The target was a bacterial helix-turn-helix domain protein.

Target sequence: MTTHRKRTNTDVRAEKDALYADLERGALTLGQATRRMRKIIGVSQAEYATQILKIYPRVLMAIENDRGNPTLETLEKVAKPFGLKVAFVREKPETREGEQ

Starting nanobody, numbered sequentially along the chain: QVQLQESGGGLVQAGGSLRLSCAKSGRIFNILSMGWFRQAPGKEREFVAAIDLDDGSANYADSVKGRFTILRDKGMNTAYLQMNSLEPEDTAVYYCAAGLIPFDDPNLATFWGQGTQVTVSS

Here is the predicted structure of the unmutated complex.
């Protein structure tokens, strides 16, 4: 048995589009978004951190768990593979109403 | 680490042809696409062409459609850019790129080659 499934550009495109849609609606924390990016690529935390992001694996683990105090530079490294940047967003009033 | 090595650049007269090659080597992640971007002096790096390494489908910038063809080898380690009907405005440094996700702008490419100069004289 393989240790991870083979991926195609079509699968990755669909998962990328879903990630961007969730980001647009404000549905993900930074940690959740970061984990989604890694899962879309299909690599371990250690491999993503050392080979792609060029940060320590413990830093990536902390970010994925919404912990730690990453620098802006570190967050920009996390954003770069998916063509994202770090910016402020306005908090949406409707998220406070608890709609289902 | 993934490394990209370009070759095939040079000087050619308008109307001529060149073929660029890019070989990837090193530790291989789940690379899904390879392609080329180009950068003329004083301009931003722009997309030229990309190919899906799994099914071979290709995507082109409008400015090169019909003149350039991107291909891959069966081993999925090398991409080729056949450039026909070259014009002076095609003069640029051509960068091979590889991506973990599909790309059509430079912000989405993850790995880059060193670049190879293509000069088209009138």
């Amino acid at each position: 048995m393989t240790t991870h499934r083979k991926r195609t550009n079509t699968d990755v495109r669909a998962e990328k589009d879903a990630l961007y849609a969730d980001l647009e609606r404000g549905a993900l924390t930074l940690g959740q978004a970061t984990r989604r990016m890694r899962k879309i690529i299909g690599v371990s935390q250690a491999e993503y951190a050392t080979q792609i992001l060029k940060i320590y694996p413990r830093v990536l683990m902390a970010i994925e768990n919404d912990r730690g105090n990453p620098t802006l530079e570190t967050l920009e490294k996390v954003a770069k593979p998916f063509g994202l940047k770090v910016a402020f967003v306005r908090e949406k009033p409707e998220t406070r109403e608890g709609e289902q | 680490q993934v490394q990209l090595q370009e070759s095939g650049g040079g000087l050619v007269q308008a109307g001529g042809s060149l073929r660029l090659s890019c070989a990837k080597s090193g530790r291989i992640f789940n690379i899904l696409s390879m392609g080329w971007f180009r950068q003329a002096p004083g301009k931003e790096r722009e997309f030229v062409a990309a190919i899906d390494l799994d099914d071979g489908s290709a995507n082109y910038a409008d400015s090169v459609k019909g003149r350039f063809t991107i291909l891959r080898d069966k081993g999925m380690n090398t991409a080729y850019l056949q450039m026909n009907s070259l014009e002076p405005e095609d003069t640029a440094v051509y960068y091979c790129a590889a991506g973990l996700i599909p790309f059509d702008d430079p912000n989405l490419a993850t790995f880059w080659g060193q670049g190879t100069q293509v000069t088209v004289s009138s």

All structures and changes in binding described here were computed, and none was measured.

Judged against the starting design, D to Y at position 54 in CDR2 was predicted to confer essentially no change in binding. D54 had only grazed target R7, T8 and N9, whereas the tyrosine rested against N9 and V12. Binder F29 and L32 lost packing elsewhere, which may have offset that gain. The starting sequence remained the working design.

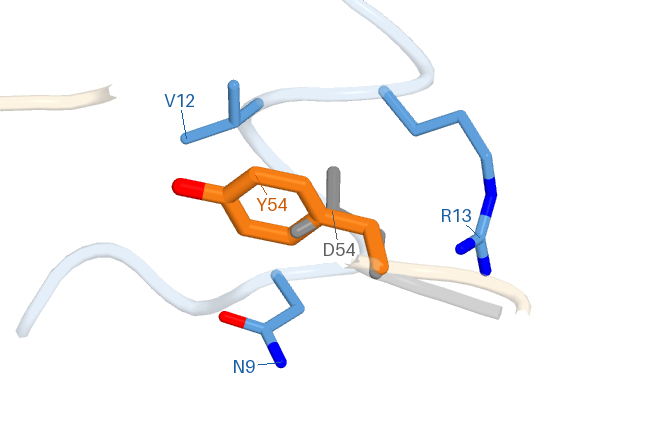
D to Y at position 54 near target N9, V12 and R13, with the old binder superimposed on the new pose (old side chain gray, new orange, target residues blue). In every panel, a dashed line is a polar contact in that particular model; some don't hold up in repeat predictions, and the text doesn't count them.

With N to T at position 30, L to H at 32, I to Y at 101 and P to N at 102, predicted binding worsened. Binder L32, I101 and P102 had all lain against target V12, so adding polar groups may have disturbed a shared hydrophobic contact. The variant could not be placed reliably, and no single change could be blamed.

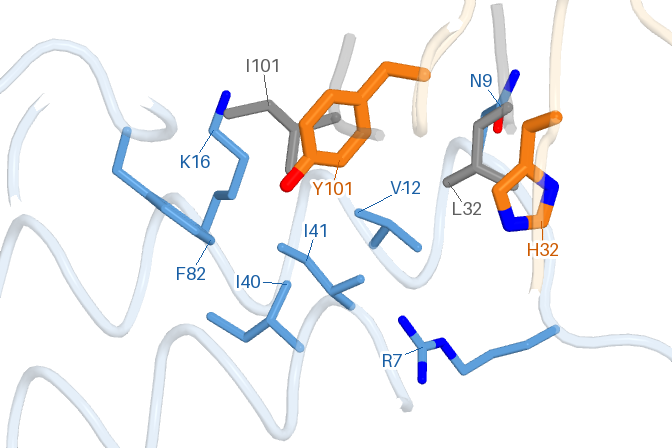
I to Y at position 101 and L to H at 32, with target R7, N9, V12, K16, I40, I41 and F82.

The next variant carried I to N at position 101 in CDR3. Predicted affinity improved greatly. The isoleucine had made nonpolar contact with target V12 and F82; the asparagine hydrogen-bonded to K16, Y20 and the backbone of F82. The binder also shifted, bringing its R27 against target E47. An amide can both donate and accept hydrogen bonds, which probably suited these polar partners. This became the working design.

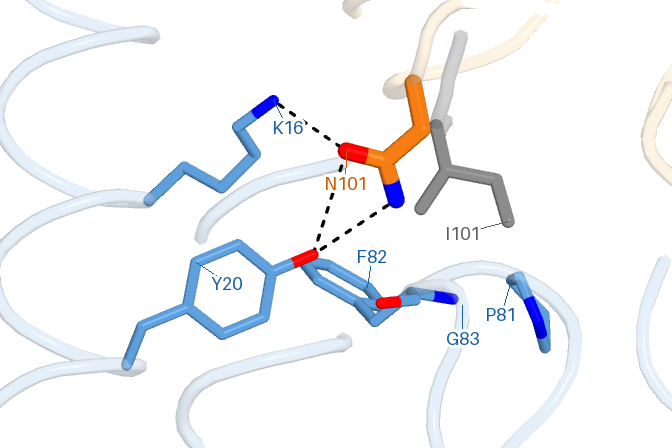
I to N at position 101 with target K16, Y20, P81, F82 and G83, the old binder superimposed on the new pose.

For I to T at position 28 and F to L at 29, both in CDR1, binding was expected to fall sharply. The original residues had only skirted target I41, G42 and V43, and the variant had no dependable binding geometry. Such light contacts did not explain the loss, although an effect on loop shape was possible.

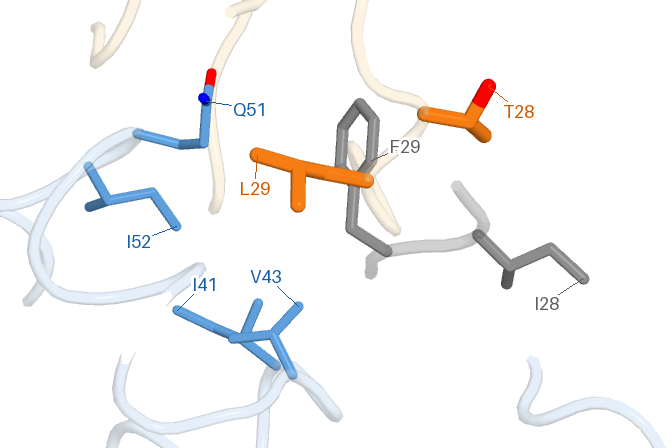
F to L at position 29 and I to T at 28, with target I41, V43, Q51 and I52.

Combining R to D at position 27, F to L at 29, L to F at 100 and N to I at 101 sent predicted binding far below that of the working design. No reliable complex emerged. The changes reversed the charge that had paired with target E47, enlarged a residue lying against I41 and F82, and removed the amide bonded to K16 and Y20. Any of these could have contributed.

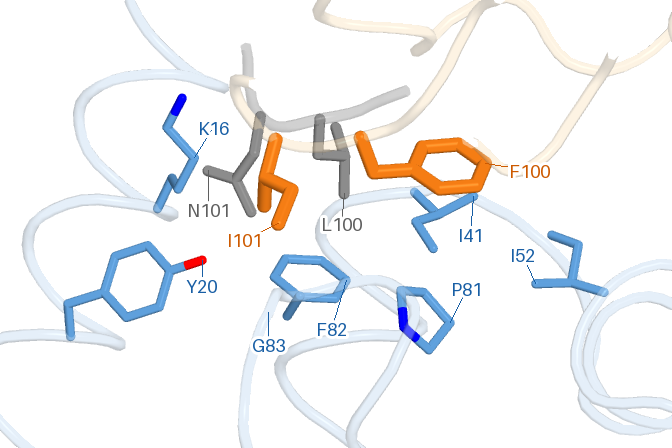
L to F at position 100 and N to I at 101, with target K16, Y20, I41, I52, P81, F82 and G83.

The binder was then altered by N to L at position 101, and its predicted grip loosened. Leucine lay against target K16 and F82 but could not reproduce the side-chain hydrogen bonds, and the binder moved, regaining bonds to target N9. Since isoleucine had also fared worse than asparagine, polar bonding appeared to matter more here than hydrophobic bulk.

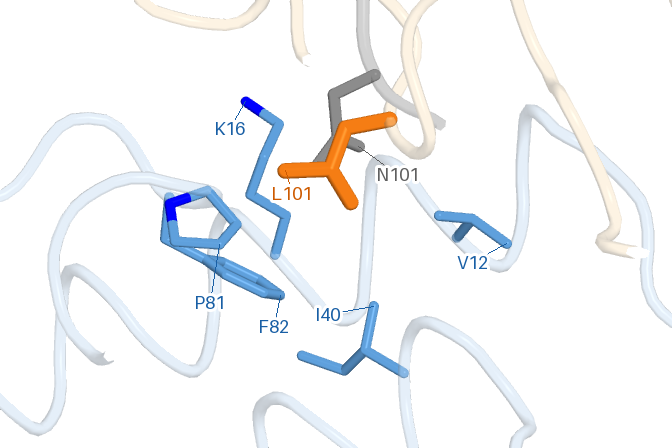
N to L at position 101 with target V12, K16, I40, P81 and F82, the old binder superimposed on the new pose.

Relative to the working design, L to M at position 32 with N to D at 107 was predicted to confer much weaker binding. L32 had sat against target N9, V12, R13 and K16, while N107 had made a backbone hydrogen bond with K80. A longer, more flexible methionine may have fitted that helical surface poorly, but the variant's placement was too uncertain to tell.

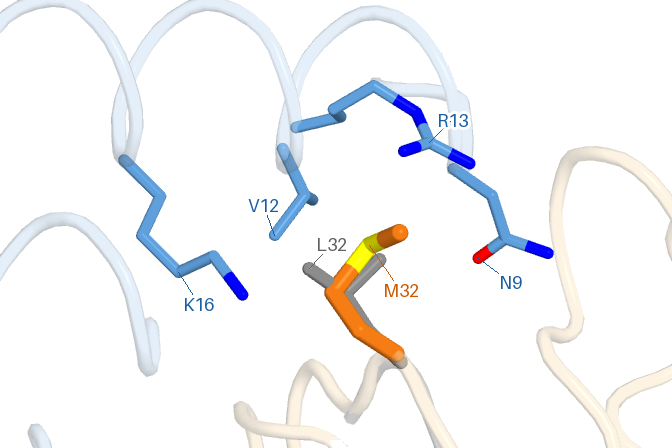
L to M at position 32, with target N9, V12, R13 and K16.

Modelled binding with F to L at position 29 and L to V at 100 worsened. Position 29 stayed at the margin of the interface. V100 kept the backbone hydrogen bond to target K16 and the contact with F82, but the shorter side chain no longer reached I41. Binder V2 also lost its bond to target Q51. The two changes could not be judged separately.

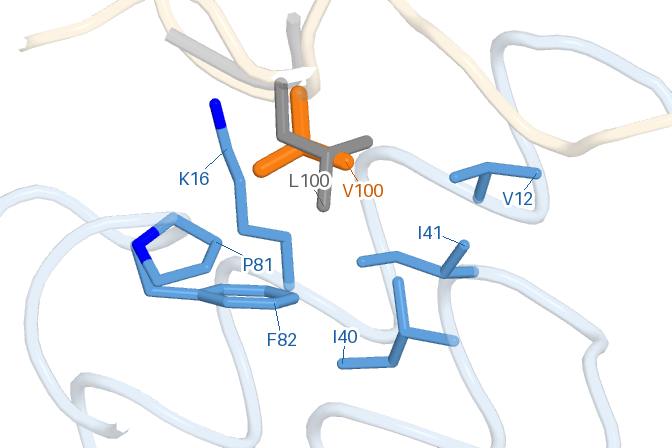
L to V at position 100, with target V12, K16, I40, I41, P81 and F82.

Another variant paired R to M at position 27 with D to E at 54. Predicted affinity worsened greatly, and no credible arrangement was found. Both original residues had formed salt bridges, R27 with target E47 and D54 with target R13. Methionine removed one charge and glutamate lengthened the other side chain, so either pairing might have suffered.

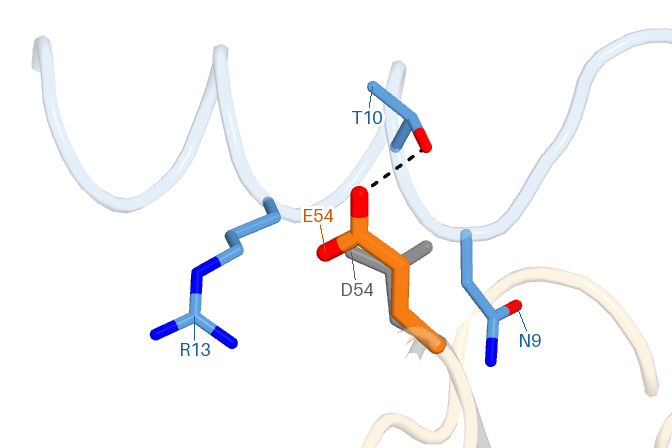
D to E at position 54, with target N9, T10 and R13.

For T to L at position 110 in CDR3, binding was expected to rise. Threonine had scarcely reached target I52 and P81, whereas leucine settled against I41 and P81, and neighbouring binder F111 also gained contact with I41. Better coverage of this nonpolar patch probably outweighed the hydrogen bonds lost by binder N30 and D54. The change entered the working design.

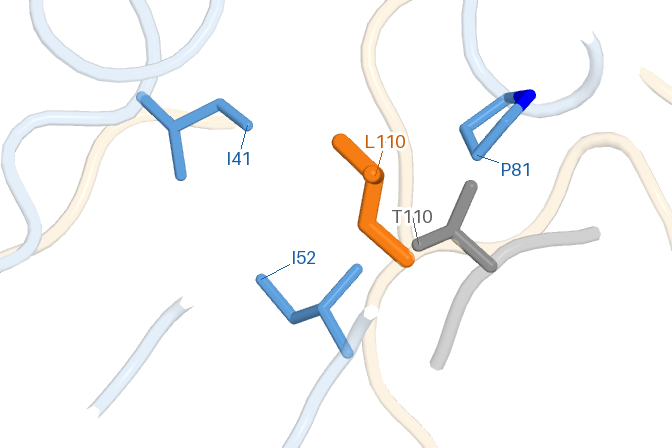
T to L at position 110, with target I41, I52 and P81.

Changing F to L at position 111 took predicted binding below that of the working design. The ring had covered target I41 and I52, but leucine made no lasting contact. Binder F29 picked up contacts with the same patch, apparently without compensating. The reach of the aromatic side chain seemed necessary.

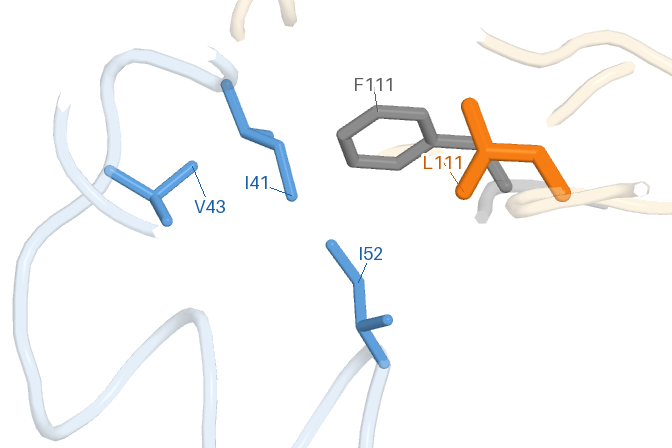
F to L at position 111, with target I41, V43 and I52.

When the binder was altered by N in place of L at position 32, its predicted grip loosened greatly. Asparagine only brushed target N9, V12, R13 and K16, against which leucine had fitted closely. That surface probably needed a nonpolar partner for V12 and the aliphatic stems of R13 and K16.

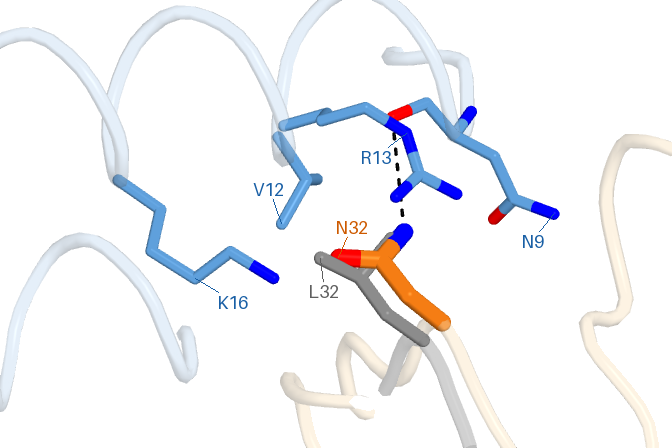
L to N at position 32, with target N9, V12, R13 and K16.

Compared with the working design, L to W at position 32 was predicted to confer greatly diminished binding. Tryptophan found no stable contact, the binder shifted, and its N30 lost hydrogen bonds to the backbone of target I40 and I41. Hydrophobicity alone therefore seemed insufficient; the site appeared to select for the size and shape of leucine.

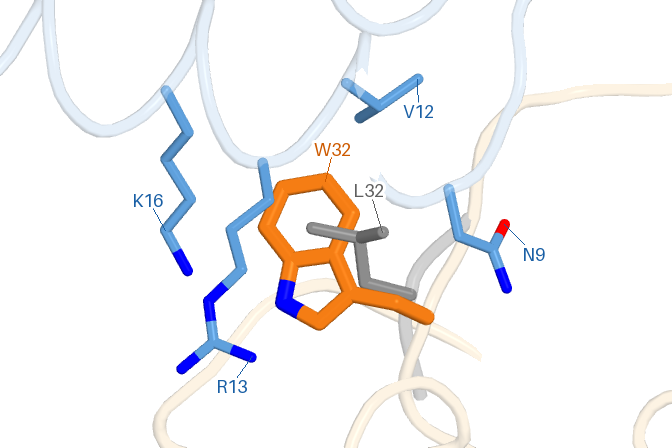
L to W at position 32, with target N9, V12, R13 and K16.

Predicted binding with D to Q at position 54 held. Glutamine stayed against target N9 and exchanged the salt bridge with R13 for hydrogen bonds to T10 and R13. A neutral polar group could apparently stand in for the charge. The working design kept D54.

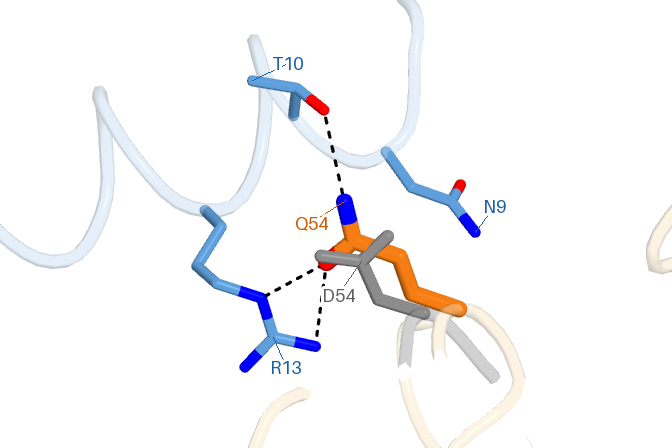
D to Q at position 54, with target N9, T10 and R13.

A further variant carried N to D at position 107 and L to Q at 108. Predicted affinity improved. D107 kept the contact with target K80 and added a salt bridge to it, while position 108 remained peripheral. The charge pair was a plausible cause, though it was not tested alone, and it cast more suspicion on M32 in the earlier variant containing D107. Both changes were carried forward.

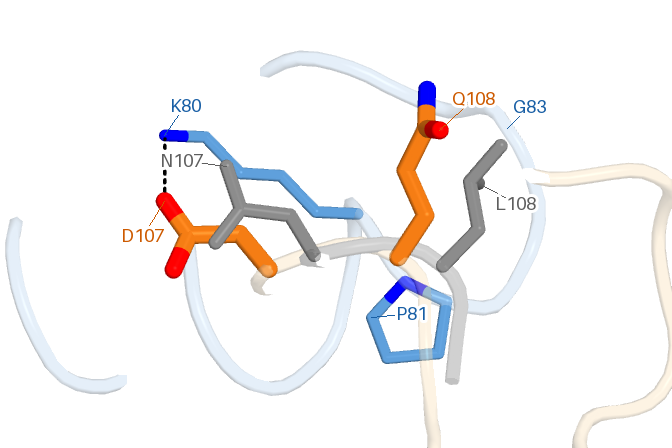
N to D at position 107 and L to Q at 108, with target K80, P81 and G83.

For I to T at position 28, N to T at 30, L to V at 100 and P to A at 106, binding was expected to rise. T30 retained contact with target V12 and I41 but lost the hydrogen bond to I40. V100 retained K16 and F82 but gave up I40 and I41. Positions 28 and 106 made little or no contact, leaving the gain unexplained. T28 and V100 had each previously fared poorly alongside L29, suggesting that context mattered. All four changes joined the working design.

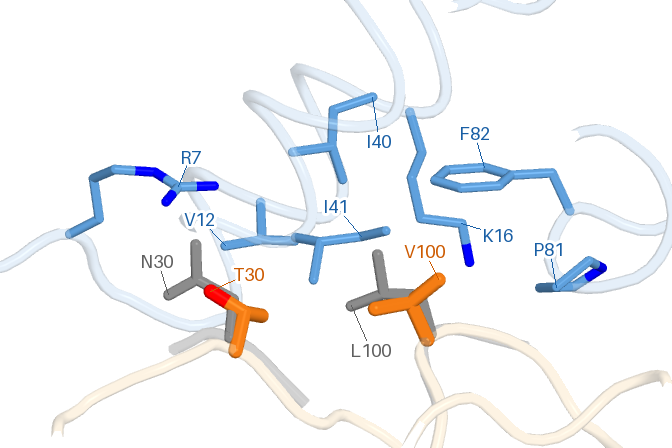
N to T at position 30 and L to V at 100, with target R7, V12, K16, I40, I41, P81 and F82.

Introducing F to K at position 29 and D to G at 52 put predicted binding far below that of the working design. The complex could not be modelled with confidence. Glycine removed the salt bridge between binder D52 and target R13. F29 had made little contact, but its ring may have supported CDR1.

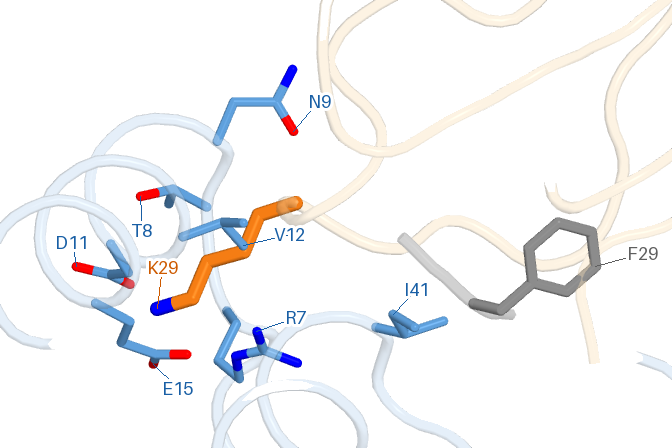
F to K at position 29 with target R7, T8, N9, D11, V12, E15 and I41, the variant superimposed on the earlier design's pose.

The binder was next altered by V to W at position 100, which greatly loosened its predicted grip. Tryptophan leaned on target K16 but lost both the backbone hydrogen bond to it and the contact with F82. Binder N101 also lost packing against F82, suggesting that the large ring crowded the loop.

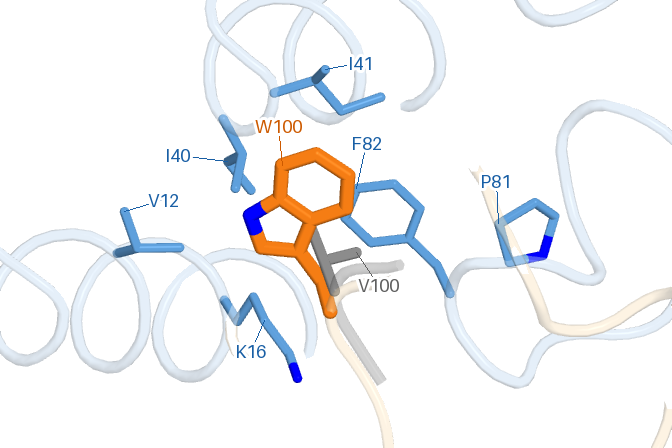
V to W at position 100, with target V12, K16, I40, I41, P81 and F82.

Judged against the working design, V to L at position 100 with L to F at 110 was predicted to confer much weaker binding. L100 reached target I41 again and F110 added F82 to its contacts, but binder N101 lost packing against F82, and F111 against I41. The two larger side chains may have displaced useful neighbours, though neither was isolated.

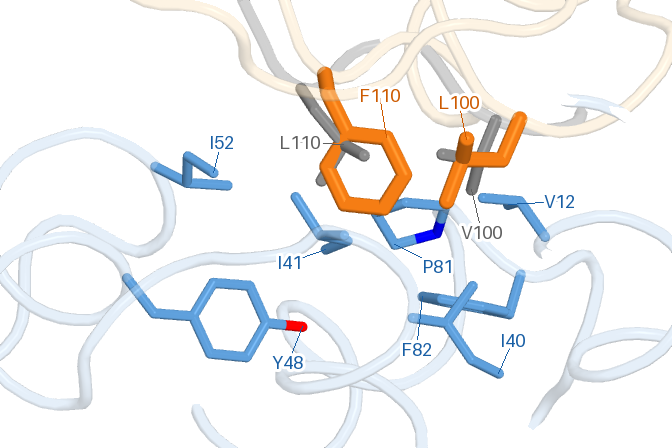
L to F at position 110 and V to L at 100, with target V12, I40, I41, Y48, I52, P81 and F82.

The best design overall carried T28, T30, V100, N101, A106, D107, Q108 and L110. It was predicted to bind far better than the starting nanobody, through a confidently modelled interface.

Final sequence: QVQLQESGGGLVQAGGSLRLSCAKSGRTFTILSMGWFRQAPGKEREFVAAIDLDDGSANYADSVKGRFTILRDKGMNTAYLQMNSLEPEDTAVYYCAAGVNPFDDADQALFWGQGTQVTVSS

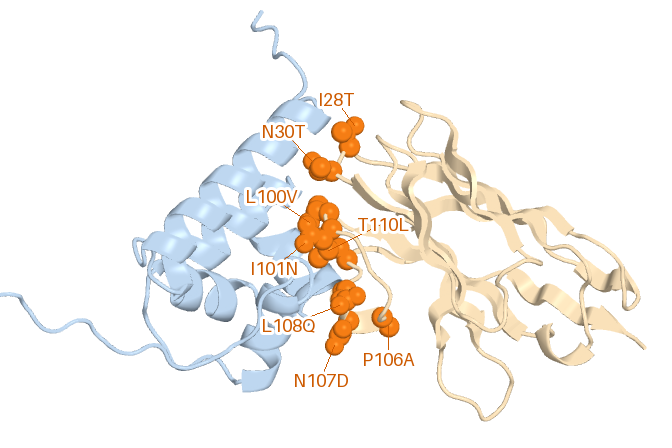
The whole final complex, with the target pale blue, the binder pale orange and side chains that differ from the start as orange spheres.

The predictions favored a binder that combined specific polar bonds with closely sized hydrophobic side chains. The clearest gain came from asparagine at position 101, bonded to target K16, Y20 and the F82 backbone. Leucine was preferred at 32, against the target helix bearing N9, V12 and R13. Leucine at 110 and phenylalanine at 111 covered the target's I41, I52 and P81 patch, with a compact aliphatic residue at 100 against F82 and T30 bonded to the I41 backbone. Aspartates at 52 and 54 paired with target R13, and one at 107 with K80, although glutamine served about as well at 54.

The predictions disfavored aliphatic residues at 101, tryptophan at 32 or 100, asparagine at 32 and leucine at 111. Every variant that replaced binder R27, F29 or D52 also fared worse, but each carried other changes, so the case for preserving those residues was less direct. Additional contact was not enough in itself, and larger side chains were best avoided where they displaced their neighbours.